# Mutating a minibinder against a Salegentibacter F5/8 type C domain-containing protein

The target is an F5/8 type C domain-containing protein from Salegentibacter, possibly just one domain of it.

Target sequence: MNKNDDAEKIIDADENSVWTKQGKLPQEVIVDLGKTYNLKGFTYLPQQSRWLQGVIADYEFMLSENGKQWQKVSEGEFSNIKNNPIEQLIEFKTTKARYFKFVGKRSADDTEVFGIAEIGVITE

Starting binder sequence: QEIREIKEEIRQLYRRFRPRLAEVLDEIGDPELRRFAYRSFTRQFRNFLRGLREGATDEELRQYSPENFEYRFEDFMEQLRRRLRRRRR

This is the structural model for those sequences.
């Protein structure tokens, strides 16, 4: 029953709010976790509203201890997110970091919108 | 009312899907994946019920239909089964 209280459940964005950013992809968001954690994955909940586009299909995920020097820990395409825009979980090799960067390289419908309903990290 | 019937159909699907989800997650044996999967599937269930409110548009009725709920669940199950196959190889 050990879920939901710290960075592992983190929701930097409120479940009811959505980050959107118009403009040519790729675009990115950087989050300061406030302290260093050992991270082993991230979660991405795409835009759930049909009013807003920006379900990301191709991504990069990068980590940093200082916000200036970045290590790419994952990249790829979310499986079938166009037809099934459910929350995604991506695991990677445990890496110490205070900051993360989520890069949206392409949206699932090829529009120039970057949308995030929720994004978070999984700690060791 | 028609929306109430659609909601009830989705509730019945959710109840039928949970033991199937549990079976695959038990086979994988990953507590973090289990927690994530239940959270994600429960969120989808709640989102479908929330989207089926009075005044829903035709597009929302298609988006939050029982057929689409089942499609999303079966796709999610296939993704989980791929993870299980990779671990056995």

Every binding outcome here is computed from the interface of a predicted structure, and nothing is measured.

## 1. Glutamate 78 to arginine

Binder Glu78, on helix 4, has no stable contact with the target. Judged against the starting design, arginine confers essentially no change in predicted binding. It makes no stable contact either, which probably explains why the charge reversal is tolerated. The starting design is kept.

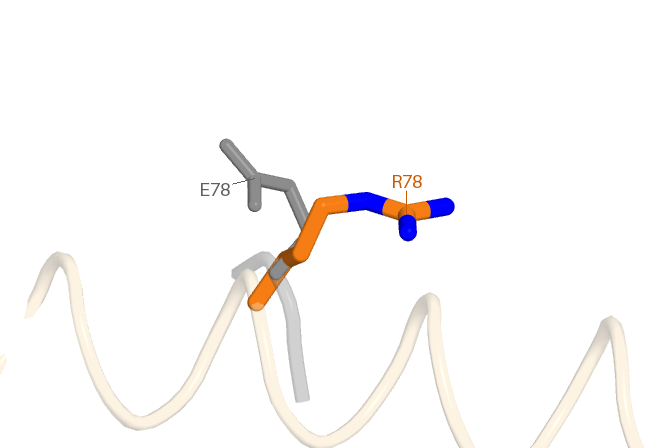
Glutamate 78 to arginine, with the old side chain gray and the new orange; target residues, blue in close-ups, are too distant to appear. Here and below, any dashes link polar atoms that lie close in one sampled model; the text counts only contacts that most of the models share.

## 2. Arginine 43 to glutamate and glutamate 60 to leucine

Binder Arg43, on helix 2, rests against target Leu45 and forms salt bridges with target Glu87 and Glu118. Binder Glu60, on helix 3, grazes target Arg50. Swapping in both mutations leaves a far weaker predicted binder, and neither is kept. No reliable bound arrangement emerges. Repulsion among glutamates is plausible, though the two mutations cannot be separated.

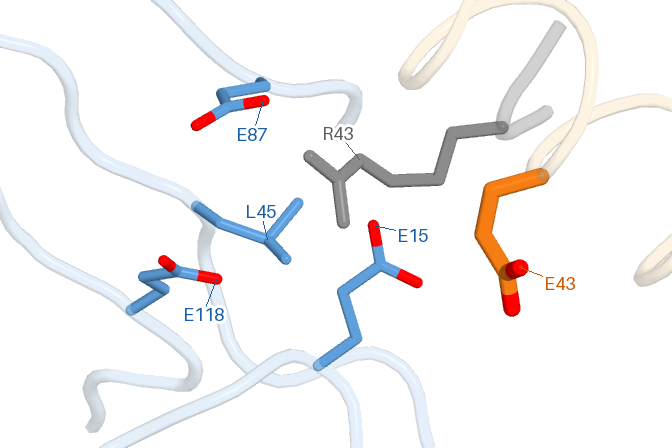
Arginine 43 to glutamate, with target Glu15, Leu45, Glu87 and Glu118.

## 3. Glutamine 79 to valine

Binder Gln79, on helix 4, hydrogen-bonds to the backbone of target Ser79. Set against the best design so far, the mutant's predicted binding is far inferior. It cannot be placed confidently on the target. Valine's side chain cannot hydrogen-bond and suits helices poorly, and either could matter.

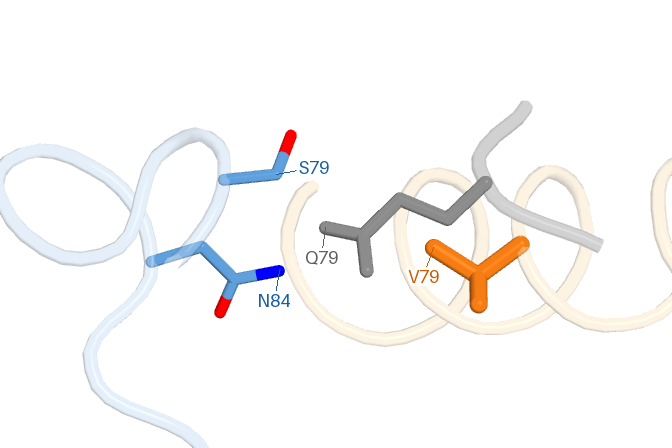
Glutamine 79 to valine, with target Ser79 and Asn84.

## 4. Arginine 72 to tyrosine and glutamine 79 to serine

Binder Arg72, on helix 4, lies against target Asn84 and Pro85, its backbone hydrogen-bonding to that asparagine. Binder Gln79 bonds to target Ser79. Together the mutations sharply reduce predicted binding. The mutant finds no convincing placement, so contacts cannot tell us which is responsible.

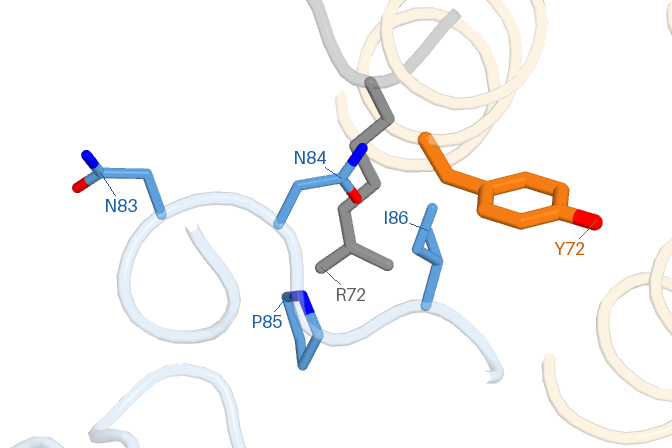
Arginine 72 to tyrosine, with target Asn83, Asn84, Pro85 and Ile86.

## 5. Glycine 51 to phenylalanine and arginine 89 to glutamine

Neither binder Gly51, on helix 2, nor the binder's terminal Arg89 consistently touches the target. Judged against the best design so far, the pair confers improved predicted binding, and both are carried forward.

Phe51 brushes target Gln48, Ser49 and Arg50, while Gln89 stays unengaged. Binder Gln44 and Arg50 gain hydrogen bonds to target Asn84 and Asn16, respectively. A ring covering the target loop is a plausible benefit, but this mutant does not isolate it.

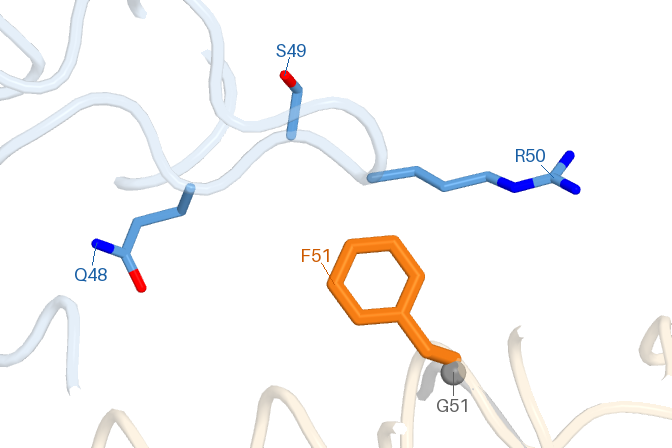
Glycine 51 to phenylalanine, with the old binder overlaid on the new pose beside target Gln48, Ser49 and Arg50.

## 6. Arginine 72 to proline

Binder Arg72 still lies against target Asn84 and Pro85 and makes its backbone hydrogen bond. Swapping in proline leaves a much weaker predicted binder. No dependable pose remains, probably because proline lacks an amide hydrogen and distorts helix 4.

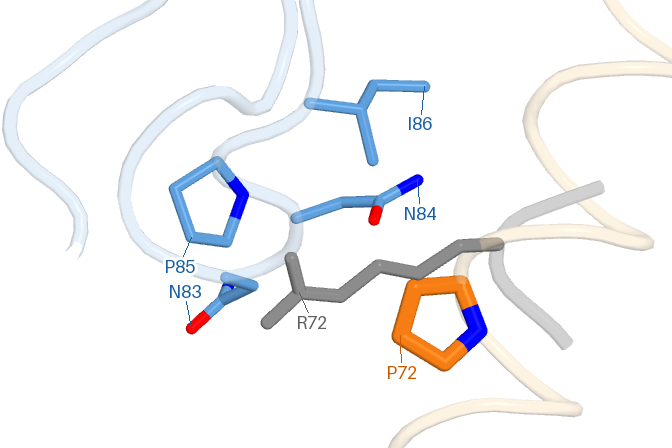
Arginine 72 to proline, with target Asn83, Asn84, Pro85 and Ile86.

## 7. Leucine 49 to alanine

Binder Leu49, on helix 2, makes no lasting target contact. The mutant's predicted binding proves far inferior to that of the best design so far. The binder shifts, Ala49 grazes target Ile11, and salt bridges to target Lys40 and Glu118 disappear, although one forms with target Glu15. Leucine may support the binder's own fold.

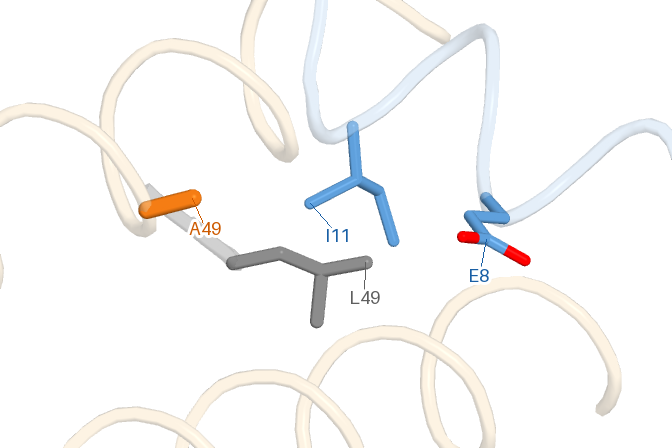
Leucine 49 to alanine, with target Glu8 and Ile11.

## 8. Glutamate 32 to alanine and glycine 55 to alanine

Binder Glu32, on helix 2, forms a salt bridge with target Lys40, while binder Gly55 sits unengaged in a loop. The pair does essentially nothing to predicted binding and is not kept. Ala32 loses the bridge, Ala55 brushes target Arg50, and binder Glu54's backbone bonds to that arginine. The bridge may be dispensable, or gains may offset losses.

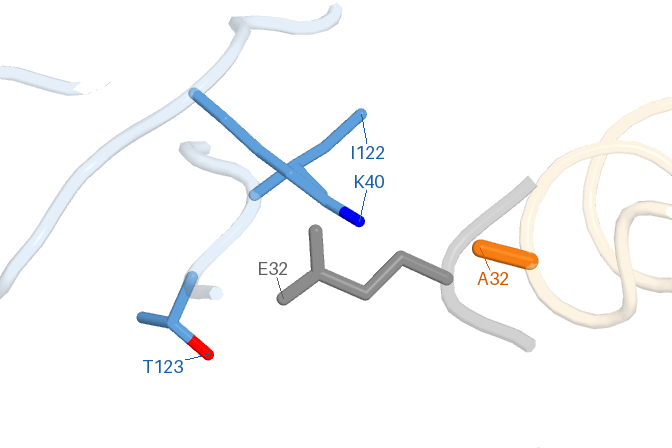
Glutamate 32 to alanine, with target Lys40, Ile122 and Thr123.

## 9. Serine 40 to asparagine

Binder Ser40, on helix 2, touches target Ile86 and hydrogen-bonds to target Glu87. Asparagine confers improved predicted binding over the best design so far and is carried forward. Asn40 fits against both residues and bonds to the glutamate's backbone, which its longer amide side chain may reach more easily. Binder Arg46 also gains a salt bridge with target Glu15.

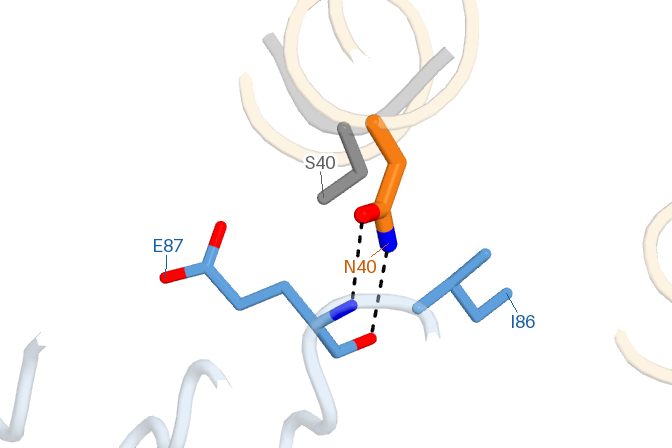
Serine 40 to asparagine, with target Ile86 and Glu87.

## 10. Arginine 50 to valine and tyrosine 71 to alanine

Binder Arg50, on helix 2, hydrogen-bonds to target Asn16. Binder Tyr71, on helix 4, bonds to target Asn80 and leans on target Asn83. Swapping in both leaves a far weaker predicted binder. Neither small, nonpolar replacement maintains contact, and either loss could account for the drop.

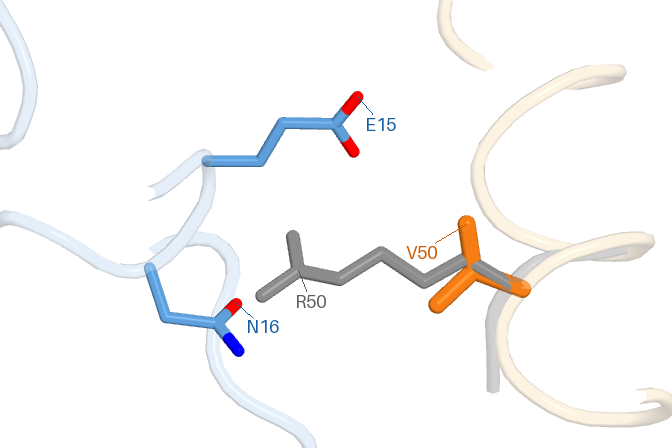
Binder arginine 50 to valine, with target Glu15 and Asn16.

## 11. Phenylalanine 51 to serine and glutamine 79 to leucine

Binder Phe51 now lies against target Gln48, Ser49 and Arg50, while binder Gln79 only grazes target Ser79. Set against the best design so far, this mutant is predicted to be far inferior. Both positions disengage and the binder shifts. Losing the ring may matter, but position 79 has already proved sensitive on its own.

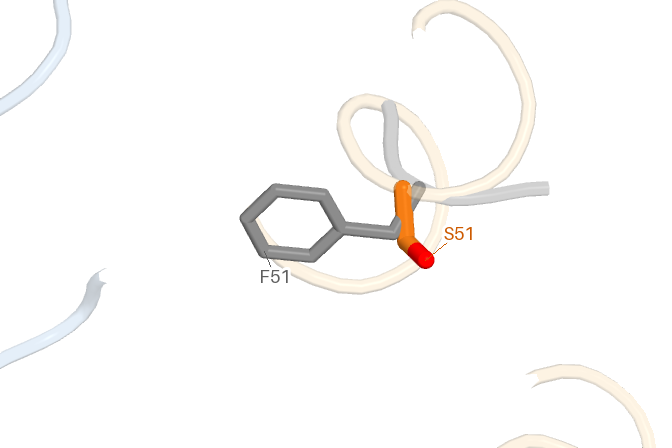
Phenylalanine 51 to serine, with the old binder overlaid on the new pose and no target residue within range.

## 12. Glutamine 63 to aspartate and tyrosine 64 to phenylalanine

On binder helix 3, Gln63 skims target Arg50 and Leu52, and Tyr64 skims target Ser49 and Arg50. The mutations do essentially nothing to predicted binding and are dropped. Asp63 disengages, while Phe64 still brushes target Arg50. Such light contacts probably contribute little.

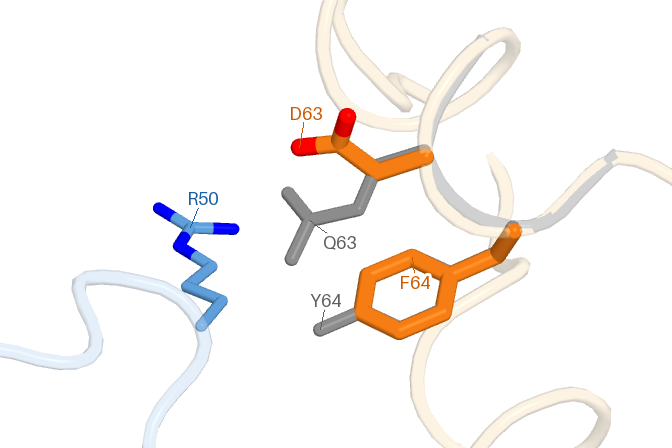
Tyrosine 64 to phenylalanine and glutamine 63 to aspartate, with the old binder overlaid on the new pose near target Arg50.

## 13. Arginine 72 to isoleucine

Binder Arg72 contacts target Asn84 and Pro85 as before. Isoleucine confers greatly diminished predicted binding. It keeps the backbone bond and packing at target Asn84 but loses target Pro85. Arginine's long, helix-friendly side chain may be what matters, which would also fit the tyrosine and proline mutants.

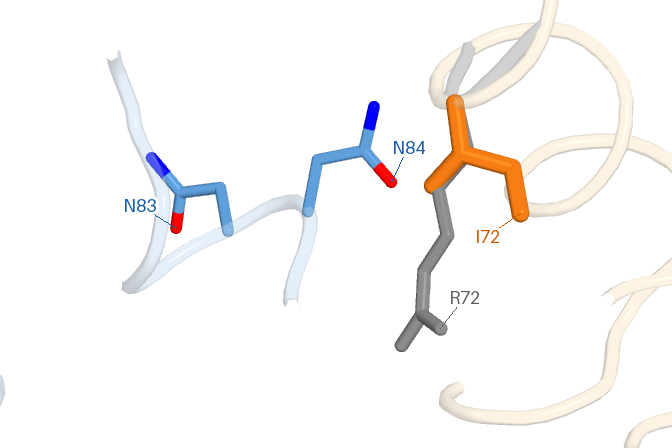
Arginine 72 to isoleucine, with the old binder overlaid on the new pose near target Asn83 and Asn84.

## 14. Proline 66 to alanine

Binder Pro66, early in helix 4, has no stable target contact. Swapping in alanine leaves a much weaker predicted binder. Ala66 is also unengaged, but the pose shifts: binder Asn40 loses target Ile86, and binder Arg43 loses target Glu15. Proline's rigidity may help orient the helices.

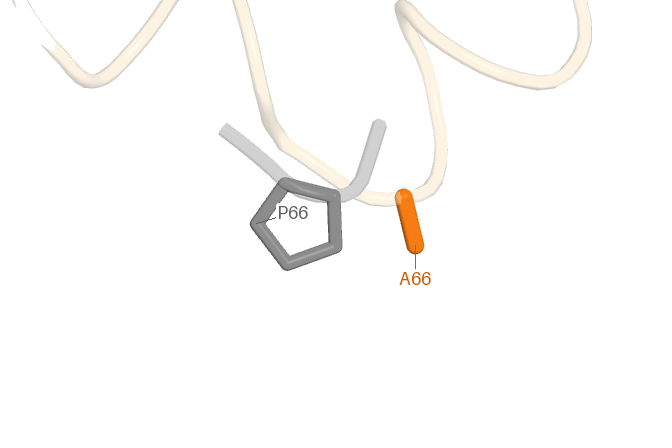
Proline 66 to alanine, with the old binder overlaid on the new pose and no target residue nearby.

## 15. Alanine 56 to glutamate

Binder Ala56, in the loop between helices 2 and 3, makes no lasting target contact. The mutant's predicted binding is superior to that of the best design so far, and it is carried forward. Glu56 forms a salt bridge with target Arg50, and binder Glu60 settles against target Trp51. The complementary charge probably anchors this edge of the interface.

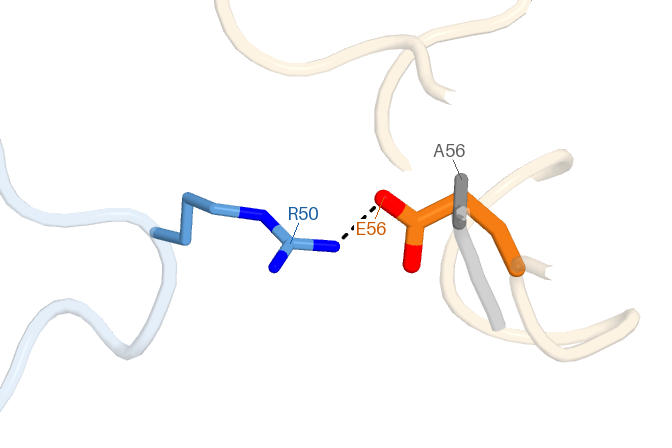
Alanine 56 to glutamate, with target Arg50.

## 16. Asparagine 40 to leucine

Binder Asn40 touches target Ile86 and Glu87 and bonds to the latter's backbone. Leucine reduces predicted binding. Similar in size, it preserves the packing but cannot make the hydrogen bond, suggesting that a well-placed polar group matters here.

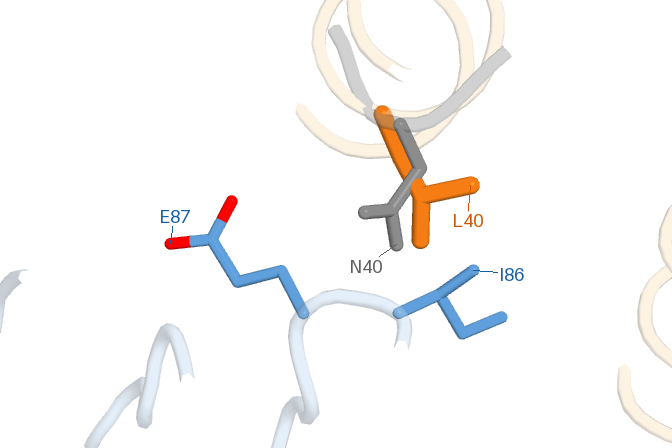
Asparagine 40 to leucine, with target Ile86 and Glu87.

## 17. Glutamate 32 to leucine

Binder Glu32 still pairs with target Lys40. Leucine confers no appreciable change in predicted binding and is not kept. It trades the salt bridge for nonpolar contact with target Ile122. As with alanine, the bridge appears dispensable.

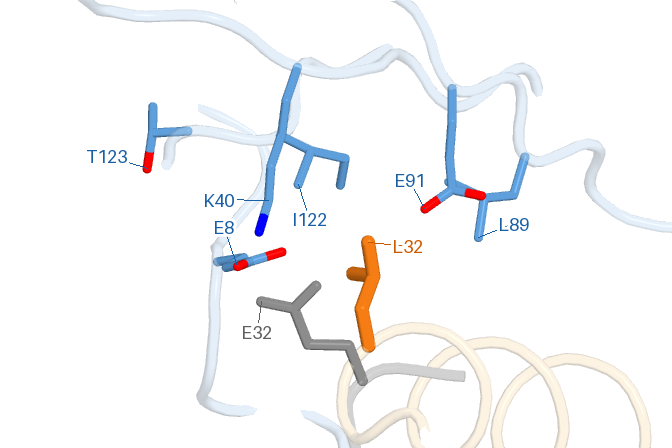
Glutamate 32 to leucine, with target residues including Lys40 and Ile122.

## 18. Arginine 43 to valine

Binder Arg43 now forms salt bridges with target Glu15 and Glu87 and lies along target Leu45 and Gln48. Swapping in valine leaves a far weaker predicted binder. Val43 merely grazes target Gln48. This acidic patch seems to need both reach and positive charge, consistent with the earlier glutamate mutant.

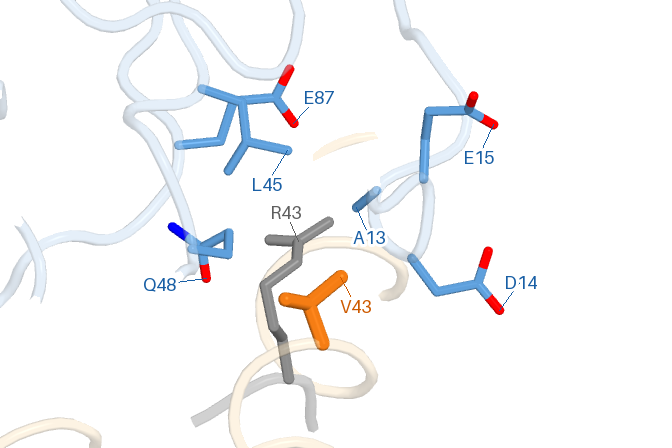
Arginine 43 to valine, with target residues including Glu15, Leu45, Gln48 and Glu87.

## 19. Arginine 50 to methionine

Binder Arg50 hydrogen-bonds to target Asn16. The mutant's predicted binding is indistinguishable from that of the best design so far, and it is not kept. Met50 only brushes that asparagine, so the bond seems optional. This points toward binder Tyr71 as the costly loss in mutant 10, although valine could have been harmful itself.

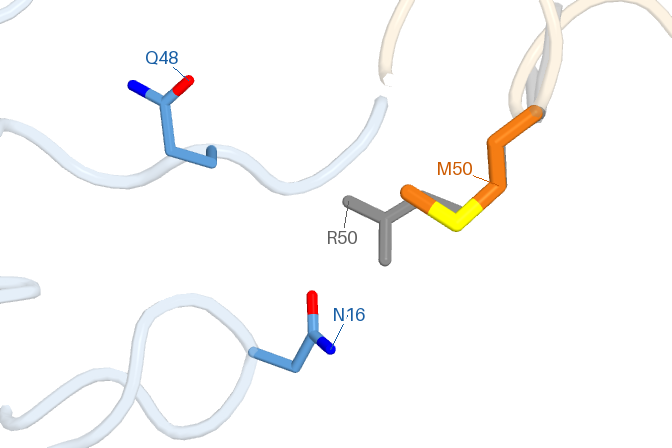
Binder arginine 50 to methionine, with target Asn16 and Gln48.

## What this target wants from a binder

The best design overall combines glycine 51 to phenylalanine, arginine 89 to glutamine, serine 40 to asparagine and alanine 56 to glutamate. It is predicted to bind far better than the start, with a confidently modelled interface.

Final binder sequence: QEIREIKEEIRQLYRRFRPRLAEVLDEIGDPELRRFAYRNFTRQFRNFLRFLREGETDEELRQYSPENFEYRFEDFMEQLRRRLRRRRQ

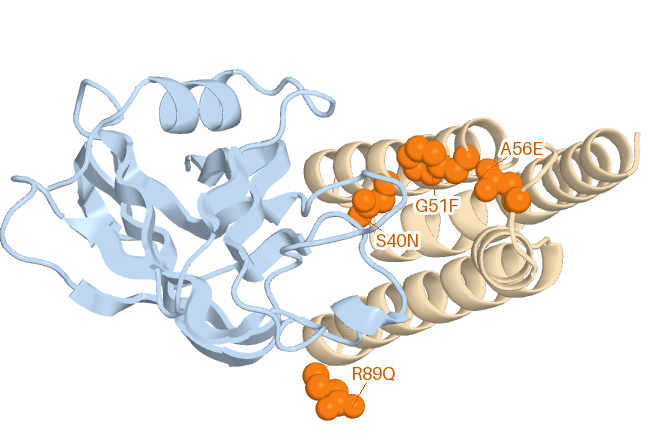
The final complex, with the target pale blue, the binder pale orange and side chains that differ from the start as orange spheres.

The predictions favor a binder that meets the target's loops with matching charges and hydrogen bonds. On binder helix 2, that means a long, positive Arg43 for target Glu15 and Glu87, and a polar Asn40 for the backbone of target Glu87. Around target Arg50, they favor an acidic binder Glu56 and probably an aromatic Phe51. On binder helix 4, they favor a long Arg72 against target Asn84 and Pro85, glutamine at position 79, and probably Tyr71.

Binder positions 32, 50, 63, 64 and 78 tolerate at least some change. The predictions disfavor shortening binder Arg43 or Arg72, making position 40 or 79 nonpolar, and replacing Leu49 or Pro66 with alanine, since even residues without stable target contacts may hold the interface in shape.